# Mutating a nanobody against ribosomal protein bS20

The target is small ribosomal subunit protein bS20 from Parachlamydiales: MAKDKAGDKKAPVRRPQAQKRDIQNKKRRLINKSFLSSLRTTLKQFAAAVEKGDKEAITASLKESYSMLDKGAKRGILKLNAASRKKSRLTAQASAKLA

The starting nanobody, numbered sequentially along its chain: QVQLQESGGGLVQAGDSLRLSCTTSGSLSSDYDTGWFRQAPGEEREFGASINNGGYPYYADSVKGRFTISRDNAKNTVYLQMNSLKAEDTAVYYCAALEVPRSSRGPVYLYWGQGTQVTVSS

The predicted pose of the binder on its target:
């Protein structure tokens, strides 16, 4: 009679899906951090090119910055409006120097 | 080849509004920003506002809150609505387009219109 109640004290539900999700979340955070660090470096290279007025460097770093901003938005690392805002700012800065 | 044609410049009084138009024609890439620069006498050409293909605007601090950029894709036209105009807004206003290819192989192109005069009298 009471043994059915003792059987209801089961071990906790197995946690392999929760542990797997936690590992995947940590990987995703590390990948995003690495992407954002690379983006920051590319944007610094662009800013340096603009400061120098080096038209070839401006053009090259503009292309790379656009590519990274589009990738960031596509991958969900950046919000679409944030990526678009940065691209517009880069375009304004480049246009002033490429004239 | 992209061609840009500005219109809507003129002489107005301080506090007035004016709307500039920039119509784009020719062979177009899918990726470009269109914007407005201005140049007052004896000064360097200055960024005013831009708008990308997705319709996201960006403004210089000097015009933020007074100018509104918009686009009509059906007409290939970008508008600059200029409100609360001041004497310091007097300049030649240039439409510009910056085409950045999605492929890393293509060149970056910068196109300019011929400019339209805006004069704001006190």
């Amino acid at each position: 009679m009471a043994k059915d109640k003792a059987g209801d004290k089961k071990a906790p539900v197995r946690r392999p899906q929760a542990q797997k999700r936690d590992i995947q979340n940590k990987k995703r955070r590390l990948i995003n951090k690495s992407f954002l660090s690379s983006l920051r470096t590319t944007l610094k290279q662009f800013a340096a090119a603009v400061e120098k007025g080096d038209k070839e460097a401006i053009t090259a770093s503009l292309k790379e910055s656009y590519s990274m901003l589009d990738k960031g938005a596509k991958r969900g690392i950046l919000k679409l409006n944030a990526a678009s805002r940065k691209k517009s700012r880069l375009t304004a800065q480049a246009s002033a120097k490429l004239a | 080849q992209v061609q840009l044609q500005e219109s809507g410049g003129g002489l107005v009084q301080a506090g007035d509004s004016l709307r500039l138009s920039c119509t784009t024609s020719g062979s177009l890439s899918s990726d470009y920003d269109t914007g407005w620069f201005r140049q007052a006498p004896g000064e360097e050409r200055e960024f005013g506002a831009s708008i990308n293909n997705g319709g996201y605007p960006y403004y210089a601090d000097s015009v933020k809150g007074r100018f509104t950029i918009s686009r009509d894709n059906a007409k290939n036209t970008v508008y600059l609505q200029m409100n609360s105009l001041k004497a310091e807004d007097t300049a030649v206003y240039y439409c510009a387009a910056l085409e950045v290819p999605r492929s890393s192989r293509g060149p970056v192109y910068l196109y300019w219109g011929q400019g339209t005069q805006v004069t704001v009298s006190s």

All structures and binding effects described here are computed predictions, and none is an experimental measurement.

## Trial 1: Y56W, S104R and L110M

What do Y56W in CDR2 and S104R and L110M in CDR3 do to the starting design? The modelled interface improves greatly, and this becomes the best design so far.

The starting nanobody has no reliable placement on the target. Now W56 lies against the target's N81, S84 and R85, with its backbone hydrogen-bonded to S88. R104 touches target K63 and bonds to it through its backbone, while the flexible, nonpolar M110 covers target S95, L98 and A99. Any of the three mutations could be responsible.

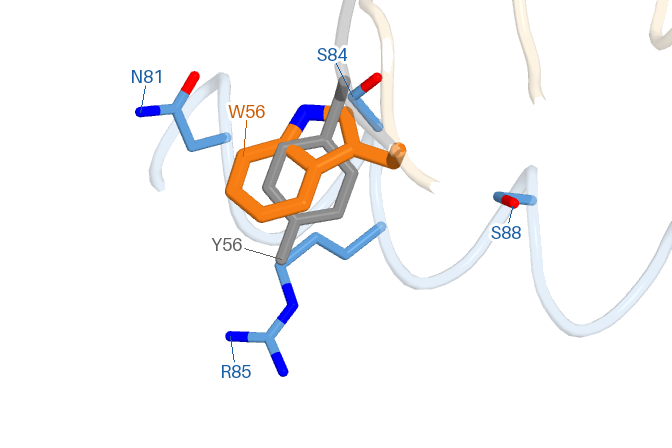
Y56W beside target N81, S84, R85 and S88, with the old side chain gray, the new one orange and target residues blue. Dashes in these pictures mark polar contacts in a single prediction; the description keeps to bonds found in a majority of the models.

## Trial 2: P57S and R104N

How does the design fare with P57S in CDR2 and R104N? It comes out behind in the prediction, and both are dropped.

Position 57 only grazes target S88, as proline or serine. N104 still touches target K63 but lacks the backbone hydrogen bond. That loss may matter, as may removing a proline that stiffens the loop.

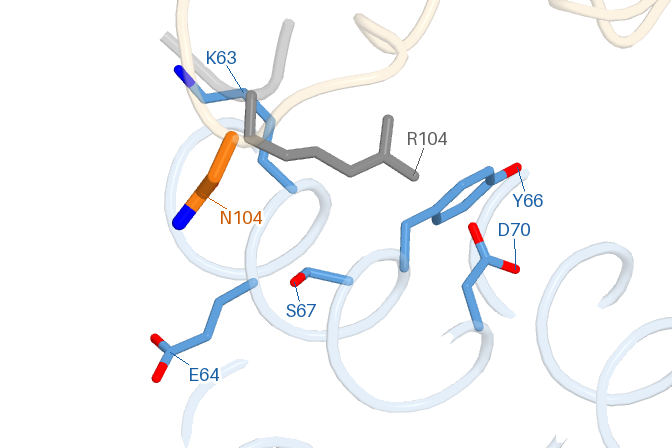
R104N with target K63, E64, Y66, S67 and D70.

## Trial 3: P57H and G106M

What about P57H with G106M in CDR3? Predicted binding is reduced, so neither is kept.

The contacts offer no explanation: H57 still brushes target S88, and M106 retains the backbone hydrogen bond to target K63. Proline and glycine both have unusual backbone preferences, so the cost could lie in loop shape.

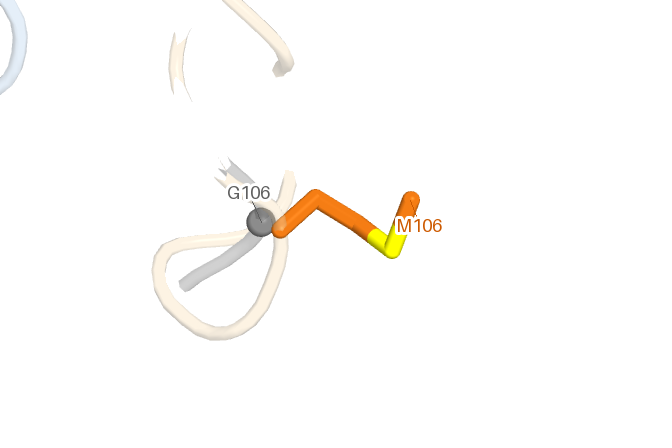
G106M, with no target residue near enough to draw.

## Trial 4: W56E and V108N

What happens when W56E and V108N, in CDR3, bring in polar side chains? The pair is predicted to be severely damaging and is discarded.

The nanobody no longer settles into a dependable position. W56 had offered a broad ring to target N81, S84 and R85, and V108 a nonpolar surface to target T59 and K63. Either replacement could plausibly spoil that packing.

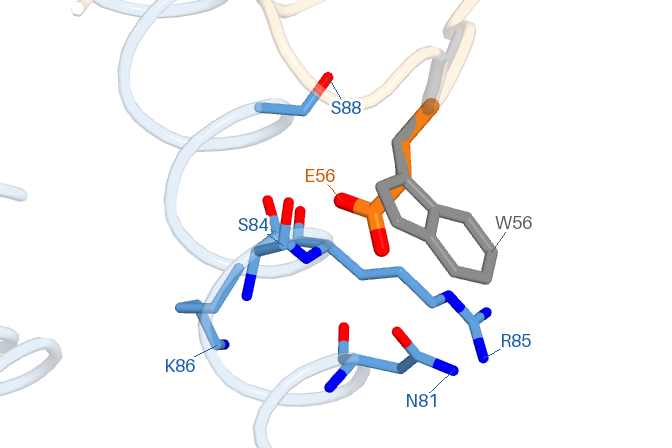
W56E laid onto the earlier design's pose, near target N81, S84, R85, K86 and S88.

## Trial 5: W56Y and Y58E

Where does restoring tyrosine with W56Y, alongside Y58E in CDR2, leave the design? It is superior by the score and becomes the best design so far.

Y56 makes the same contacts as the tryptophan. E58 keeps the old tyrosine's packing against target R89 and A92, adds S88, and forms a salt bridge with R89. Pairing an acid with this arginine is the likely benefit, although Y58E is not tested alone.

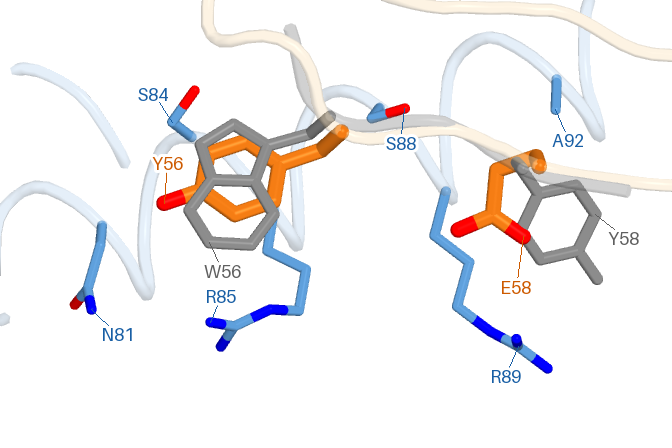
W56Y and Y58E with target N81, S84, R85, S88, R89 and A92.

## Trial 6: P101R, R105H and V108N

How do three CDR3 mutations, P101R, R105H and V108N, play out? The modelled interface deteriorates sharply, and none is carried forward.

No convincing binding position remains. All three original residues meet target K63, though R105 only faintly, and V108 also rests on T59. An arginine at 101 might repel that lysine. V108N is shared with trial 4, which makes it a suspect without proving the case.

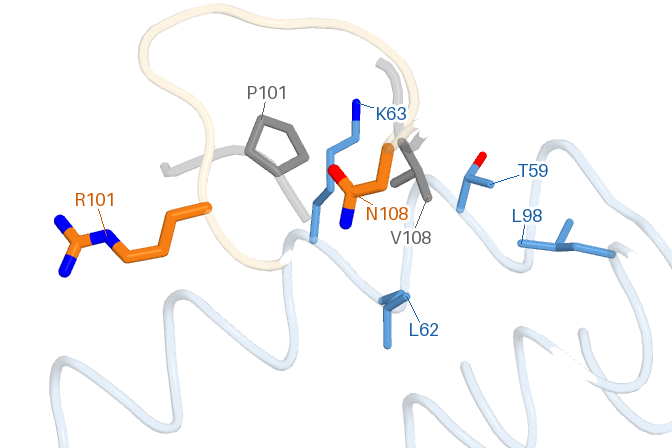
V108N and P101R laid onto the earlier design's pose, near target T59, L62, K63 and L98.

## Trial 7: Y56F

What is the effect of Y56F alone? The variant falls far behind in the prediction, so tyrosine stays.

The complex can no longer be modelled with confidence, which the contacts do not explain. Phenylalanine lacks only the hydroxyl, and the hydrogen bond to target S88 comes from the binder's backbone. This is thin evidence that the hydroxyl itself is needed.

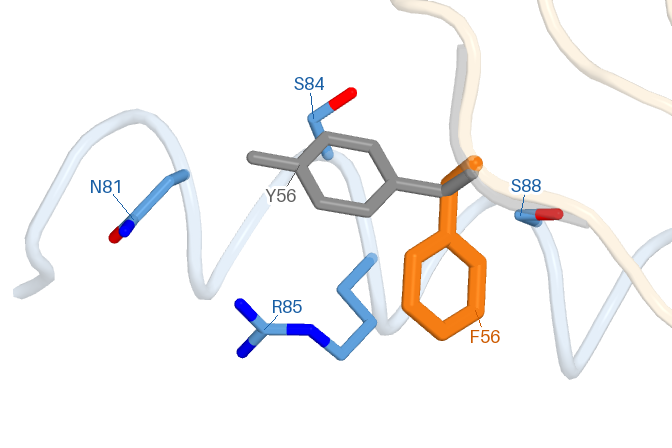
Y56F laid onto the earlier design's pose, beside target N81, S84, R85 and S88.

## Trial 8: Y56H and M110Y

What follows from Y56H and M110Y together? Predicted binding is greatly reduced, and both are rejected.

The nanobody's placement becomes uncertain. Histidine offers a smaller, more polar ring to the target's N81, S84 and R85, while a rigid tyrosine may fit less well than methionine against target S95, L98 and A99. Their effects cannot be separated.

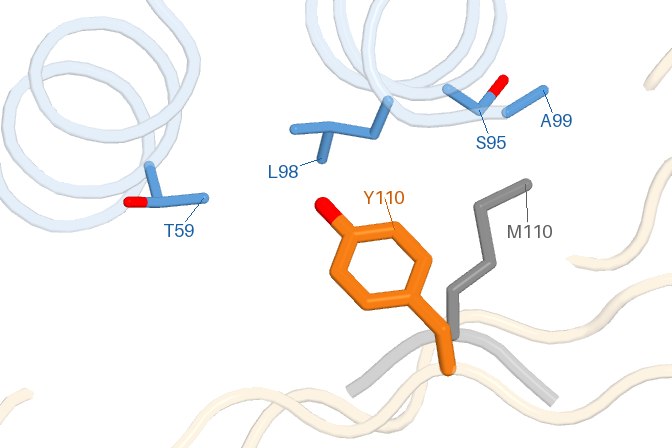
M110Y laid onto the earlier design's pose, near target T59, S95, L98 and A99.

## Trial 9: Y56S and G106A

How do the small side chains of Y56S and G106A perform? They are far inferior by the score and are not kept.

No trustworthy arrangement emerges. Serine probably cannot cover the target surface that Y56 does. Alanine might also restrict the backbone that bonds to target K63, although that bond survived a methionine at 106.

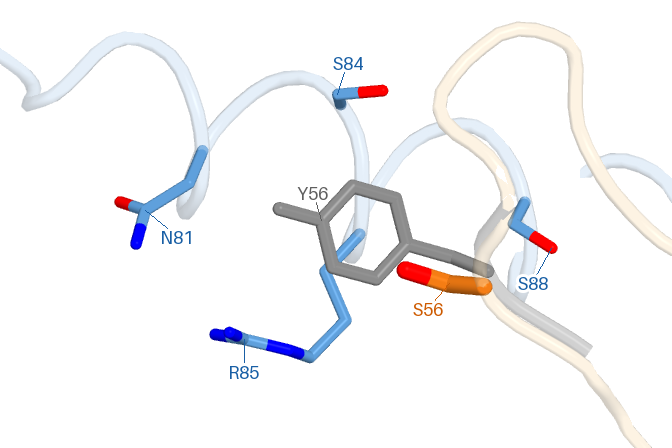
Y56S laid onto the earlier design's pose, beside target N81, S84, R85 and S88.

## Trial 10: E58D and Y109L

What comes of E58D with Y109L in CDR3? The combination is predicted to be highly damaging, leaving the best design so far in place.

The binding position is again unresolved. Aspartate keeps the charge but is a carbon shorter, perhaps too short to pair well with target R89. Y109 has no lasting contact with the target, yet it could support its own loop.

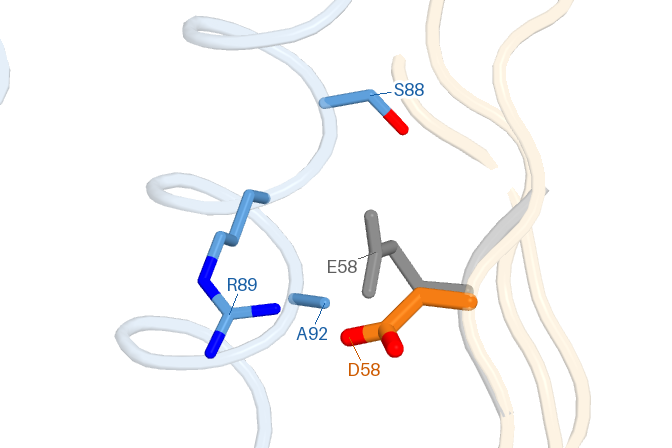
E58D laid onto the earlier design's pose, near target S88, R89 and A92.

## Trial 11: Y56F, L98H and R105K

What if Y56F is combined with L98H and R105K in CDR3? The modelled interface deteriorates badly, and all three are set aside.

The variant has no well-defined place on the target. The binder's L98 had packed against target T91 and S95, which may suit a polar ring less well, whereas R105 hardly touched the target. Y56F alone gives a similar result on this background, so the other two cannot be judged.

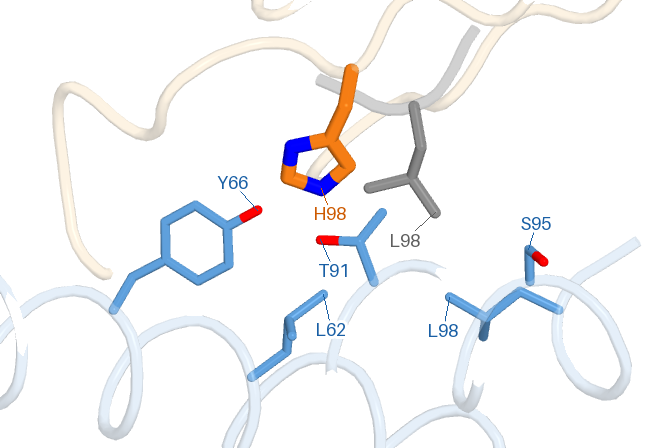
L98H with target L62, Y66, T91, S95 and L98.

## Trial 12: D33S

What does D33S in CDR1 do on its own? It is predicted to be advantageous, giving a new best design so far.

Both residues pack against target T91, so no new contact at this position accounts for the gain. A small, neutral serine probably pays less than a charged aspartate for being shielded from water there.

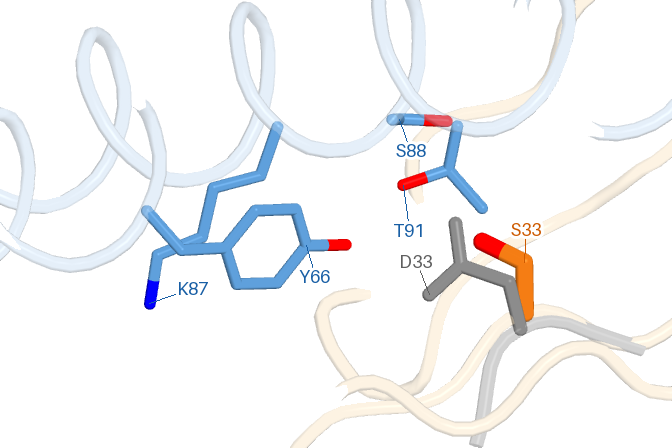
D33S with target Y66, K87, S88 and T91.

## Trial 13: Y56K and L98A

How does the design respond to Y56K and L98A? It comes out far behind in the prediction, and neither is retained.

The nanobody loses its defined position. Lysine replaces a ring with a positive charge near target R85, and alanine removes most of the side chain that met target T91 and S95. Repulsion, lost packing or both could be involved.

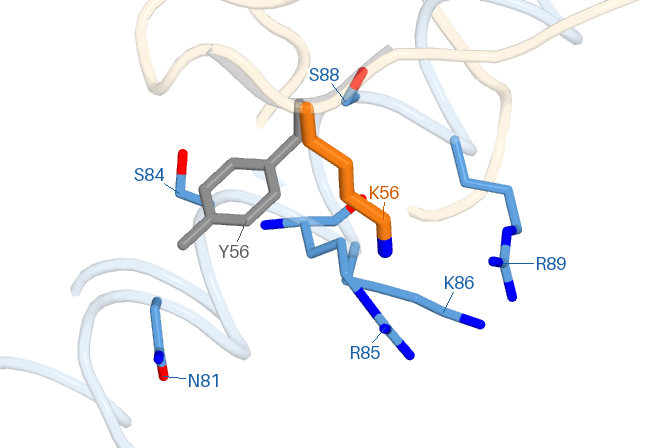
Y56K laid onto the earlier design's pose, near target N81, S84, R85, K86, S88 and R89.

## Trial 14: E58Y and P101K

What is the result of E58Y with P101K? The variant is inferior by the score, so E58 and P101 stay.

Y58 touches target R89 and A92 but gives up the salt bridge and the S88 contact, and K101 only skims target K63. Elsewhere in CDR3, R104 loses its backbone bond to K63 and a salt bridge it has been making with target E64, and M110 leaves target L98. The binder's R102 gains a salt bridge with target D70 but approaches the like-charged K87. The losses seem to outweigh that gain.

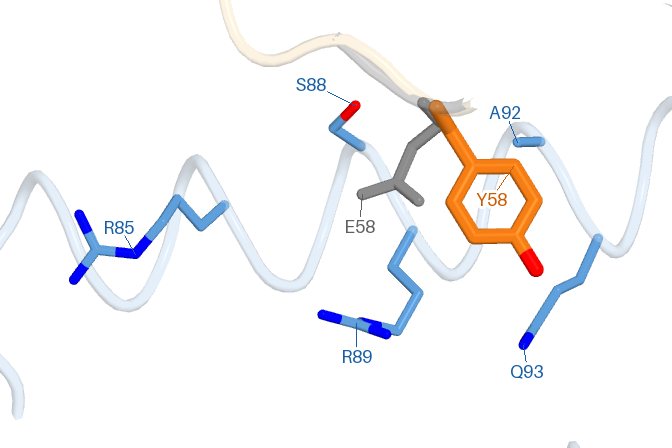
E58Y with target R85, S88, R89, A92 and Q93.

## Trial 15: R104K

What changes with R104K? Predicted binding is essentially unchanged, and arginine is retained.

Lysine preserves the backbone bond to target K63, the salt bridge with E64 and the nearness to positively charged K71. Its added packing against K63 and S67 brings no clear benefit.

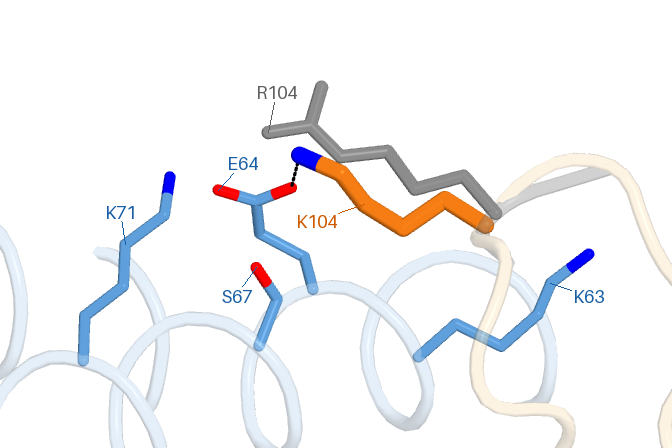
R104K with target K63, E64, S67 and K71.

## Trial 16: R104Q

And what of the neutral R104Q? It is predicted to be tolerated, with no real gain, so R104 stays.

Glutamine gives up both the attraction to target E64 and the repulsion from K71. It keeps the backbone bond to target K63, packs against that residue and adds a hydrogen bond to its backbone. Charge therefore seems dispensable here. Arginine, lysine and glutamine all keep the backbone bond that the shorter asparagine lacked.

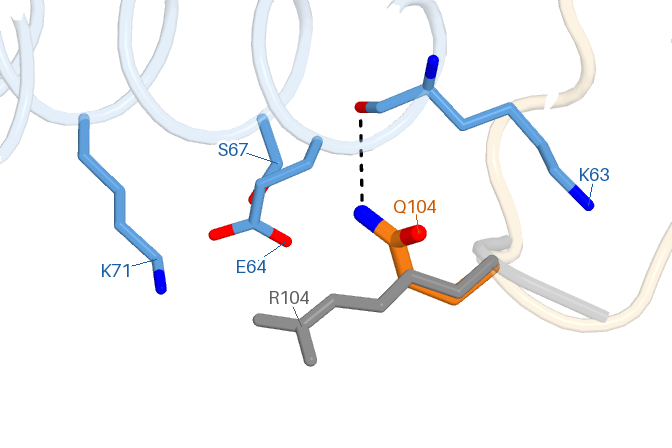
R104Q with target K63, E64, S67 and K71.

## Trial 17: Y56F

How does Y56F fare now that the binder carries S33? It is about level by the score, and Y56 is kept.

F56 reproduces the packing on target N81, S84 and R85 and the backbone bond to S88, so the hydroxyl is not essential. Only D33S separates this variant from that of trial 7. Serine may make the interface more forgiving, or the earlier prediction may have been fragile.

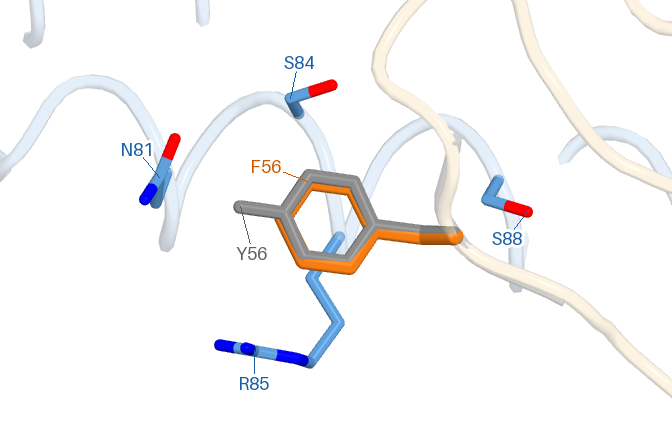
Y56F with target N81, S84, R85 and S88.

## The best design overall

Trial 12 gives the best design, carrying D33S, Y58E, S104R and L110M: QVQLQESGGGLVQAGDSLRLSCTTSGSLSSDYSTGWFRQAPGEEREFGASINNGGYPEYADSVKGRFTISRDNAKNTVYLQMNSLKAEDTAVYYCAALEVPRSRRGPVYMYWGQGTQVTVSS

It is far superior to the start by the score, and its interface is confidently modelled.

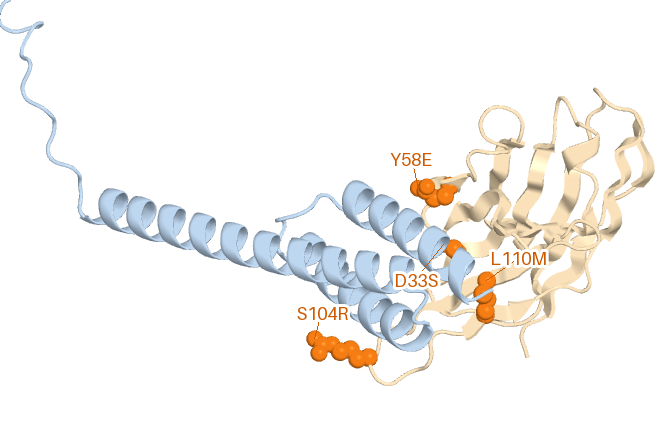
The final complex, with the target pale blue, the binder pale orange and side chains that differ from the start as orange spheres.

## What this target wants from a binder

Along the target helix from N81 to L98, the predictions favor a large aromatic residue at binder position 56, glutamate at 58 facing R89, and a small, neutral serine at 33 against T91. The binder's nonpolar L98 and M110, with framework F37, F47 and W112, cover the target from T91 to A99. Binder N52 hydrogen-bonds to target S84 and D31 pairs with K87, though neither is varied.

Around target K63, the favored design packs with V100, P101 and V108 and makes backbone hydrogen bonds from 104 and G106. Position 104 takes a long polar side chain, charged or neutral.

The predictions argue against small or charged residues at 56, a shorter acid at 58, asparagine at 104 or 108, and replacing the binder's P57, L98, P101, G106 or M110 with the residues tried. Each of those warnings comes from combined mutations, so they are cautions about combinations more than firm rules for single positions.